A minibinder against a bacterial DUF1824 family protein

The starting design is a helical minibinder of 66 residues that lays its first helix across strands and loops of the target, a bacterial DUF1824 family protein.

Starting design: NGAERERLFYEIIFALRRISHKFDGASPAQQAAYMALHEEFKPKLNMTADEYRDVLRRAEALLASL

Target: MTETIATRPLSEAERRLAQWMLEQGGPAASSFLEQLACAEATMWRCACGCASFDFKVTGQPVAPPGVGLLGDFMVDEGADSYGVFIYQSDGILSGVEVYGLGGDAPKTLPEPQQLRPLPLGVLG

Structure prediction before any mutation:
Amino acid sequence: MTETIATRPLSEAERRLAQWMLEQGGPAASSFLEQLACAEATMWRCACGCASFDFKVTGQPVAPPGVGLLGDFMVDEGADSYGVFIYQSDGILSGVEVYGLGGDAPKTLPEPQQLRPLPLGVLG
Amino acid sequence: NGAERERLFYEIIFALRRISHKFDGASPAQQAAYMALHEEFKPKLNMTADEYRDVLRRAEALLASL
Repeated sequence: MTETIATRPLSEAERRLAQWMLEQGGPAASSFLEQLACAEATMWRCACGCASFDFKVTGQPVAPPGVGLLGDFMVDEGADSYGVFIYQSDGILSGVEVYGLGGDAPKTLPEPQQLRPLPLGVLG
Repeated sequence: NGAERERLFYEIIFALRRISHKFDGASPAQQAAYMALHEEFKPKLNMTADEYRDVLRRAEALLASL
């Protein structure tokens, strides 16, 4: 058993966004809502300064490396559009990633109302 | 093709995220390499598949060095 890692509470914005994304991702994603209820964030901060974050689920190990997508969305801001996805690994809620779709990744999280489904083939 | 470019795009995002987890413990040269890869990738939504493969290869090599 590893020693306890440092964590912090999810911010209101982080919790609202994760809740919405899991609810929108269908039955498989919705099954992770129980883990979200017991989740905090790790202390990791992206070196780029973007709003991406990792989960630490109480009673579970840190999720291993890997990306099992649970929900995949975008925010349409024209040239400043960006993507947002929520994912798990090995059955453990793992993180939320924000990333640029032609511009910089945002430094703050969107409100759920801004999210749209990521269209198939957006890159080509 | 577009599906391959899309797959590579997301693989690069994940690789860069893994490097970012190790950033604070990386050497200044490794930190600079991460920042350069990040800047090369993030501004360019429309790279060819070969360009994305090259970025991914370099990201994976950097990750392996950490």

The binder's Phe9, Tyr10, Ile13 and Phe14 cover a patch that includes target Val67, Phe85, Tyr87 and Tyr99. Farther along helix 1, Arg17, Ser20 and His21 make polar contacts, while helix 2 and the following loop touch target loops. All structures and binding changes here are computed, with nothing measured in the lab. Each variant mutates the parent sequence, meaning the best binder so far.

1. Ser20 in helix 1 hydrogen-bonds to target Trp44 and the Ala47 backbone, and the binder's loop residue Leu45 rests on target Leu101, Gly102 and Leu123. Claim: S20V+L45A binds better than the parent sequence. Agree or disagree? Prediction: disagree; it binds worse. No reliable pose emerges, so the cause is uncertain, though valine lacks serine's hydroxyl and alanine offers less surface than leucine.

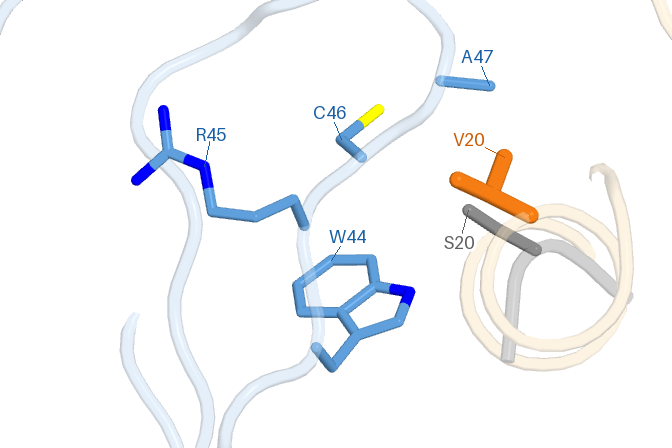
S20V beside target Trp44 and Ala47, with the old side chain gray, the new one orange and target residues blue. Dashes in these pictures mark polar contacts in a single prediction; a bond that most other predictions lack is treated as absent in the text.

2. Arg17 forms salt bridges with target Asp54 and Glu97 amid several hydrogen bonds, while Lys44 in the binder's loop has no lasting partner. How does R17L+K44F change affinity? Prediction: it probably rises, and this becomes the parent sequence. In a shifted pose, Leu17 lies against target Phe85, Tyr87 and Glu97, and Phe44 against target Leu101, Val122 and Leu123. The added nonpolar packing may outweigh the lost polar bonds, but neither mutation can be credited alone.

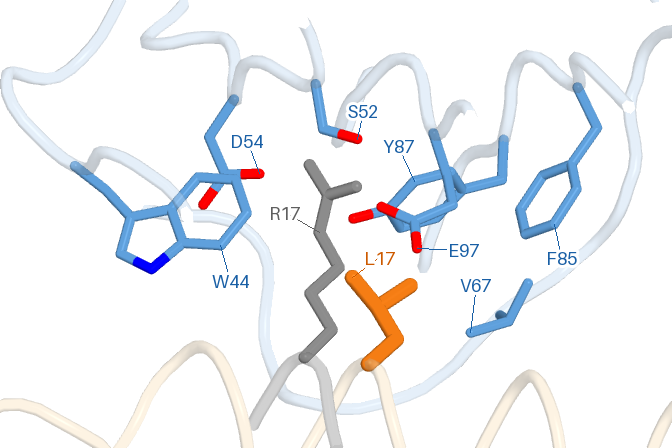
R17L among target Asp54, Phe85, Tyr87 and Glu97.

3. His21 in helix 1 leans on target Trp44 and hydrogen-bonds to Asp54, while Met35 in helix 2 grazes target Ala47. Is binding better with H21N+M35Q? Prediction: no, far worse. The binder cannot be placed with confidence. Asparagine may be too small to replace the histidine ring, although M35Q could contribute.

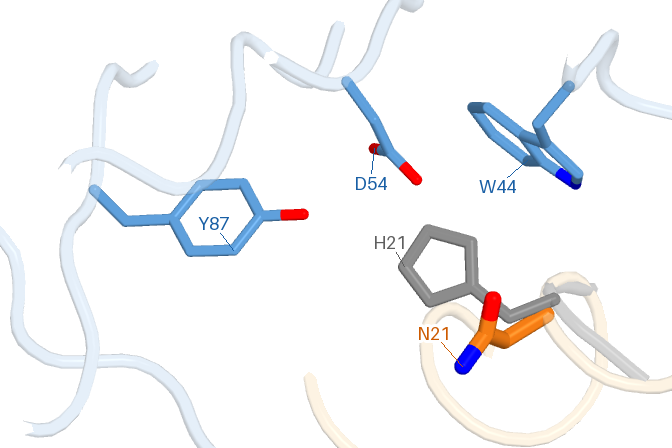
H21N, overlaid on the earlier design's pose, near target Trp44, Asp54 and Tyr87.

4. In helix 1, Glu6 touches target Leu120 and Leu123, and Phe14 covers target Val67, Leu69 and Phe85. Does E6I+F14A make a weaker binder? Prediction: yes, weaker. Ile6 keeps only target Leu123, Ala14 keeps only Val67, and the binder's Leu17 loses target Phe85. Removing the ring plausibly leaves this nonpolar patch underfilled.

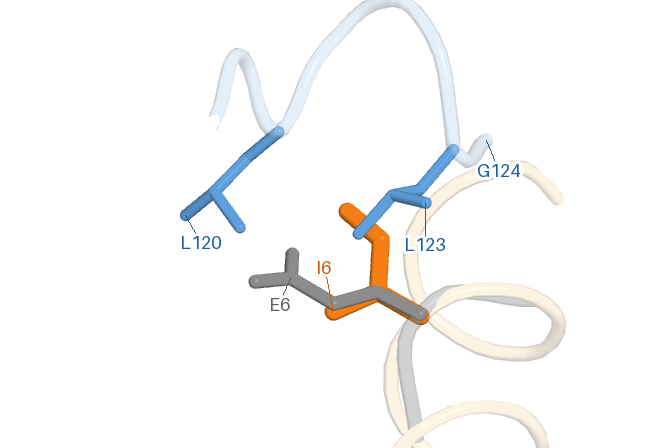
E6I with target Leu120, Leu123 and Gly124.

5. Phe9 sits against target Tyr99, Leu101 and Leu123, and Leu17 against target Phe85, Tyr87 and Glu97. Does F9L+L17I help or hurt? Prediction: it hurts. Leu9 reaches only target Leu123, and Ile17 gives up target Tyr87. Leu45 gains target Gly102, but Phe14 loses target Phe85. A smaller side chain and altered branching may loosen the fit of helix 1.

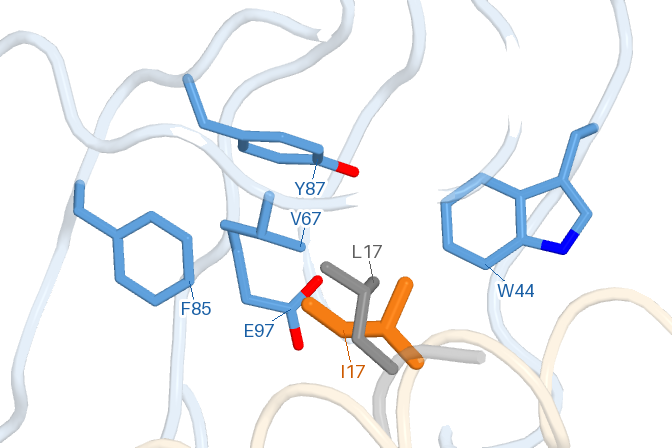
L17I near target Phe85, Tyr87 and Glu97.

6. Glu6 contacts target Leu120 and Leu123, and Phe23, at the other end of helix 1, contacts target Ala47. Claim: E6I+F23W improves on the parent sequence. Agree or disagree? Prediction: disagree; it binds worse. Ile6 retains target Leu123, Trp23 only brushes target Ala47, and Phe44 loses target Val122. The extra hydrophobicity seems to buy no extra packing.

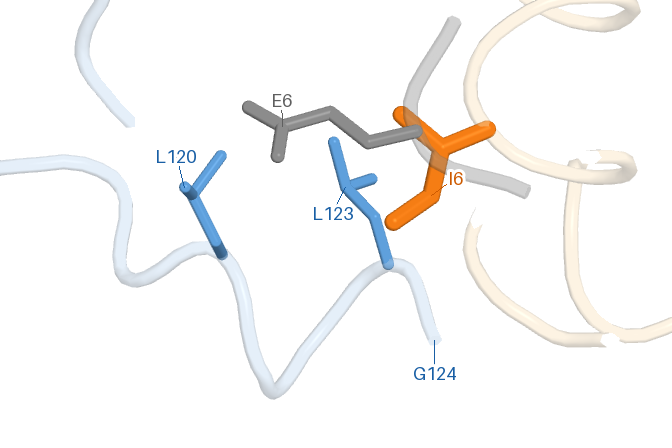
E6I beside target Leu120, Leu123 and Gly124.

7. Leu17 rests on target Phe85, Tyr87 and Glu97, while Ser20 now bonds to target Trp44 only through its own backbone. How does L17R+S20D change affinity? Prediction: it probably rises greatly, and both mutations are carried forward. The pose shifts, and Arg17 recovers its salt bridges to target Asp54 and Glu97 and its hydrogen bonds to Tyr87 and the Phe53 and Val96 backbones. Asp20 nestles against target Trp44, Cys46 and Ala47, hydrogen-bonding to Trp44 and the Ala47 backbone. The likely advantage is having this polar network together with Phe44.

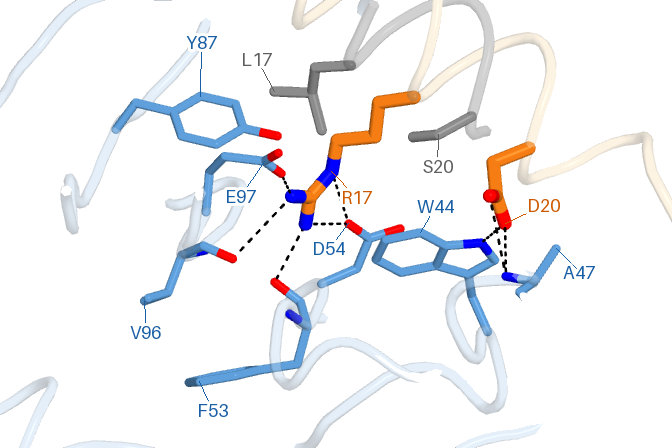
L17R+S20D among target Trp44, Ala47, Asp54, Tyr87 and Glu97.

8. Phe14 now spans target Pro65, Gly66, Val67 and Tyr87, and Tyr52 in helix 3 just reaches target Leu123. Is binding better with F14M+Y52K? Prediction: yes, better, making this the parent sequence. Met14 keeps target Val67 and Tyr87, while Lys52 has no stable partner. Arg5 loses a hydrogen bond to target Gly124, and Phe44 loses target Leu101. Flexible methionine may fit more easily, but the contacts do not explain the gain.

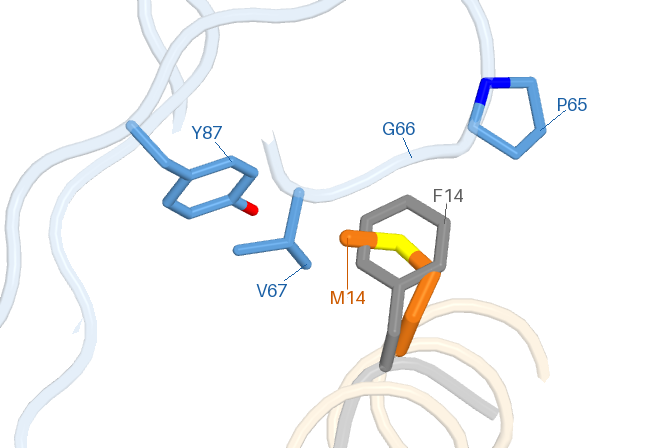
F14M with target Pro65, Gly66, Val67 and Tyr87.

9. Tyr34 in helix 2 skims target Ala47, and Leu45 lies on target Leu101 and Val122. Does Y34M+L45V weaken binding? Prediction: yes, it is weaker. Met34 makes no lasting contact, and Val45 scarcely reaches target Val122. Valine is probably too short to fill leucine's place.

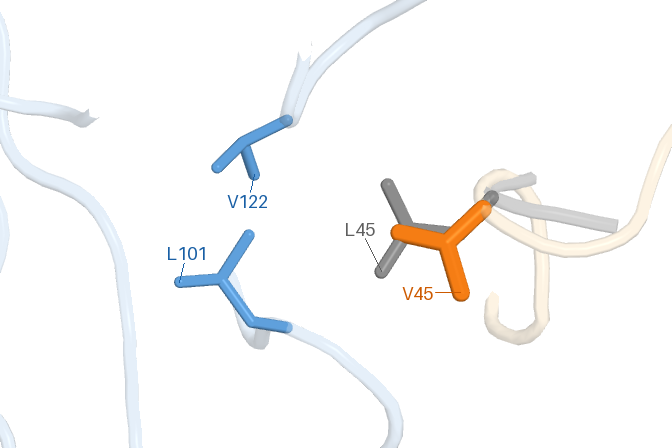
L45V beside target Leu101 and Val122.

10. Phe9 touches target Tyr99 and Leu123, while Met35 has no steady partner. Does F9Y+M35F help or hurt? Prediction: it hurts badly. Tyr9 adds target Phe85, Phe35 meets target Ala47, and Met14 gains target Gly66. These added contacts do not account for the drop; burying an unpaired hydroxyl is one possible cost.

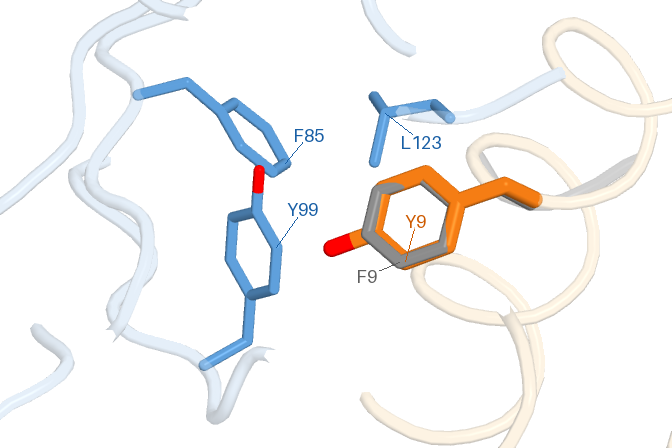
F9Y among target Phe85, Tyr99 and Leu123.

11. Glu6 rests on target Leu123, and Lys42 in helix 2 forms a salt bridge with target Asp104. Claim: E6V+K42H is a better binder. Agree or disagree? Prediction: disagree; it binds worse. Val6 keeps the same partner, while His42 and Arg5 hydrogen-bond to the target backbone at Gly103 and Gly124, respectively. Those bonds may not repay the lost charge pair.

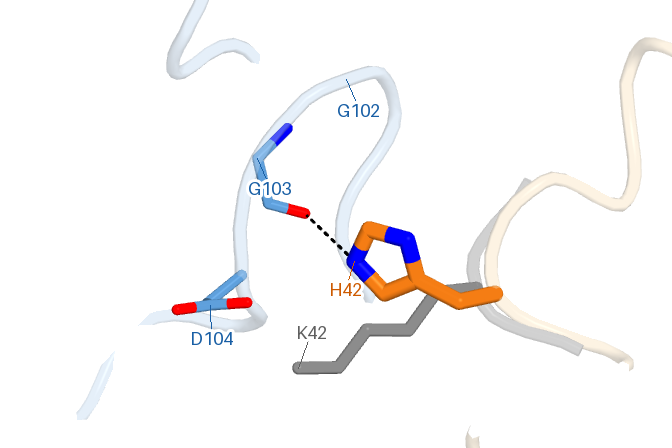
K42H near target Gly102, Gly103 and Asp104.

12. Phe23 leans on target Ala47, and Lys42 pairs with target Asp104. How does F23Q+K42V change affinity? Prediction: it probably falls. Gln23 only grazes its partner, and Val42 has none. Losing the ring's packing, the salt bridge or both could be responsible.

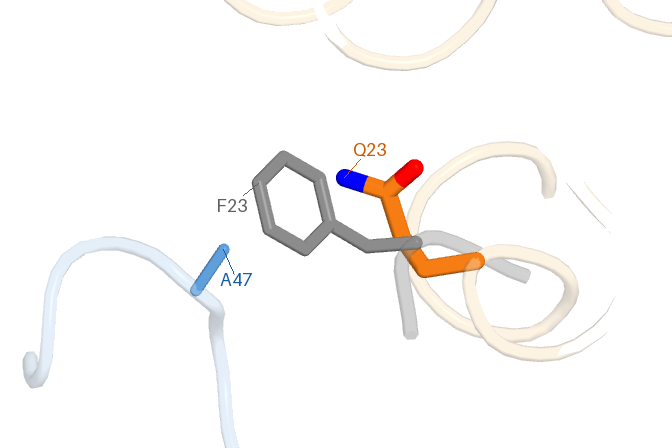
F23Q beside target Ala47.

13. Arg18 in helix 1 touches target Pro65, and Leu45 touches target Leu101 and Val122. Is binding better with R18F+L45F? Prediction: no, worse. Phe18 still meets target Pro65, and Phe45 trades target Val122 for Gly102. The ring may fit less well than leucine, though these modest changes leave the cause unclear.

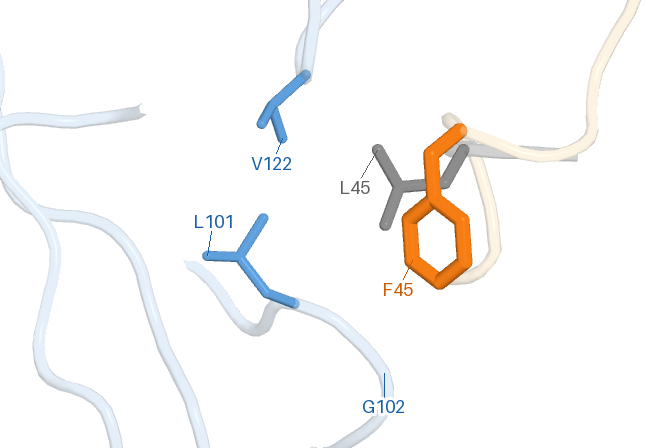
L45F with target Leu101, Gly102 and Val122.

14. Phe9 lies against target Tyr99 and Leu123, and His38 in helix 2 against target Cys48. Does F9S+H38D make a weaker binder? Prediction: yes, weaker. Ser9 hydrogen-bonds to the target's Leu123 backbone, and Asp38 has no lasting contact. Ile13 gains target Phe85 and Tyr99, and Leu45 gains target Leu123, apparently too little to replace the two rings.

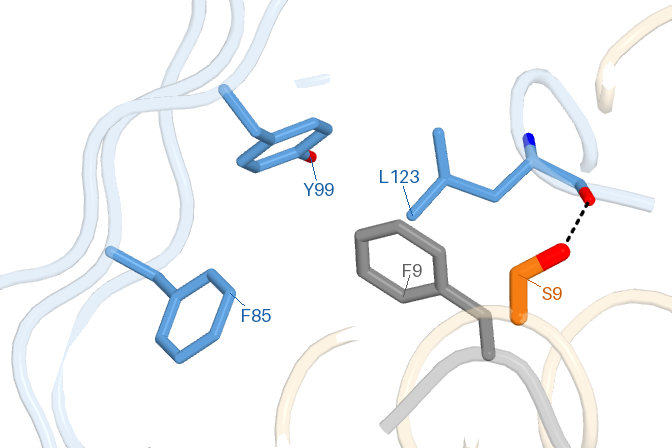
F9S near target Phe85, Tyr99 and Leu123.

15. Glu6 contacts target Leu123, and Met14 contacts target Val67 and Tyr87. Does E6I+M14F help or hurt? Prediction: it hurts. Ile6 adds target Gly124, and Phe14 regains target Pro65 and Gly66, so lost contact is no explanation. The result fits a preference for Glu6, Met14 or both.

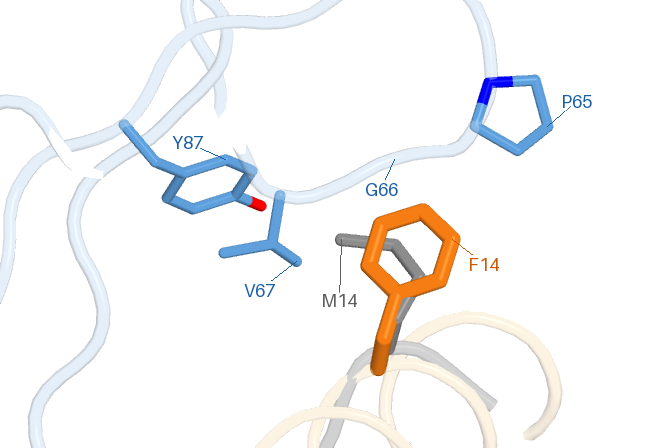
M14F with target Pro65, Gly66, Val67 and Tyr87.

16. Tyr10 in helix 1 covers target Val67, Leu69, Phe85 and Leu123 and hydrogen-bonds to Asp72. His21 touches target Trp44 and bonds to Asp54. Claim: Y10I+H21K binds better. Agree or disagree? Prediction: disagree; it binds far worse. Ile10 keeps only target Val67. Lys21 stays on target Trp44 and forms a salt bridge with Asp54, but Arg17 loses its packing against target Tyr87 and its bond to Val96. Both the nonpolar patch and the polar network appear to suffer.

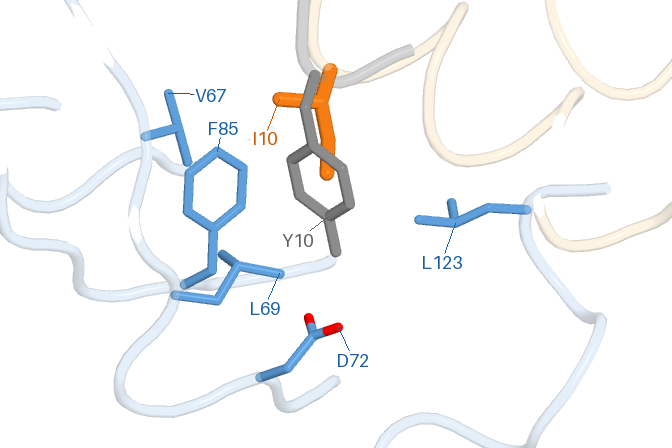
Y10I among target Val67, Leu69, Asp72, Phe85 and Leu123.

17. Arg5, early in helix 1, touches target Gly124, while Asp20 fits against target Trp44, Cys46 and Ala47. How does R5N+D20A change affinity? Prediction: it probably falls. Asn5 keeps its partner, but Ala20 merely touches target Trp44. The loss of aspartate's hydrogen bonds is the likelier cause, though it is not isolated.

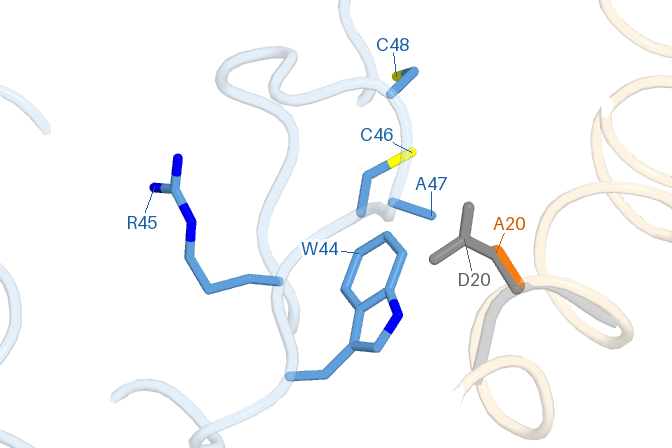
D20A beside target Trp44, Cys46 and Ala47.

The best design overall is variant 8, which carries F14M+S20D+K44F+Y52K relative to the start. It is predicted to bind far better than the starting design, with a confidently modelled interface.

Final design: NGAERERLFYEIIMALRRIDHKFDGASPAQQAAYMALHEEFKPFLNMTADEKRDVLRRAEALLASL

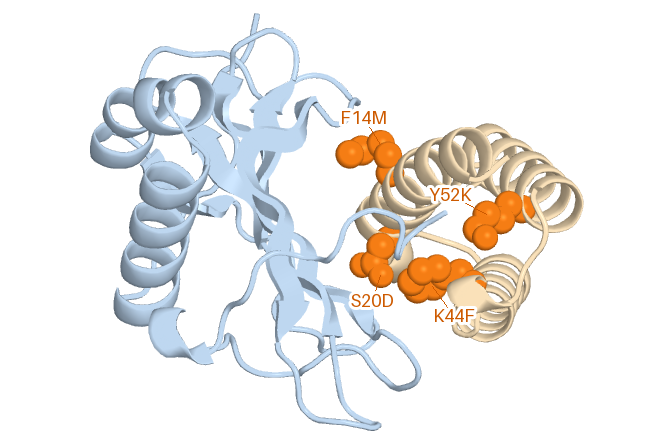
The final complex, with the target pale blue, the binder pale orange and side chains that differ from the start as orange spheres.

Because the mutations came in pairs, preferences at single positions are inferences. The predictions favor a polar cluster on helix 1: Arg17 between target Asp54 and Glu97, Asp20 bonding to target Trp44 and Ala47, and His21 against target Trp44 and Asp54. Leucine at binder position 17 appeared in an improved variant, but arginine combined with Asp20 fared much better.

Beside this cluster, they favor aromatic Phe9 and Tyr10 and flexible Met14 over the target's nonpolar surface. In the binder's loop, hydrophobic Phe44 and Leu45 cover target Tyr99, Leu101, Val122 and Leu123. Phe23 and His38 add packing, and positively charged Lys42 meets target Asp104.

The predictions disfavor variants that shrink these packing residues, remove the Lys42 salt bridge or replace Glu6 with a branched hydrophobic residue. Variants with larger aromatics at binder positions 9, 23, 35 or 45 also fare worse, sometimes while touching more of the target.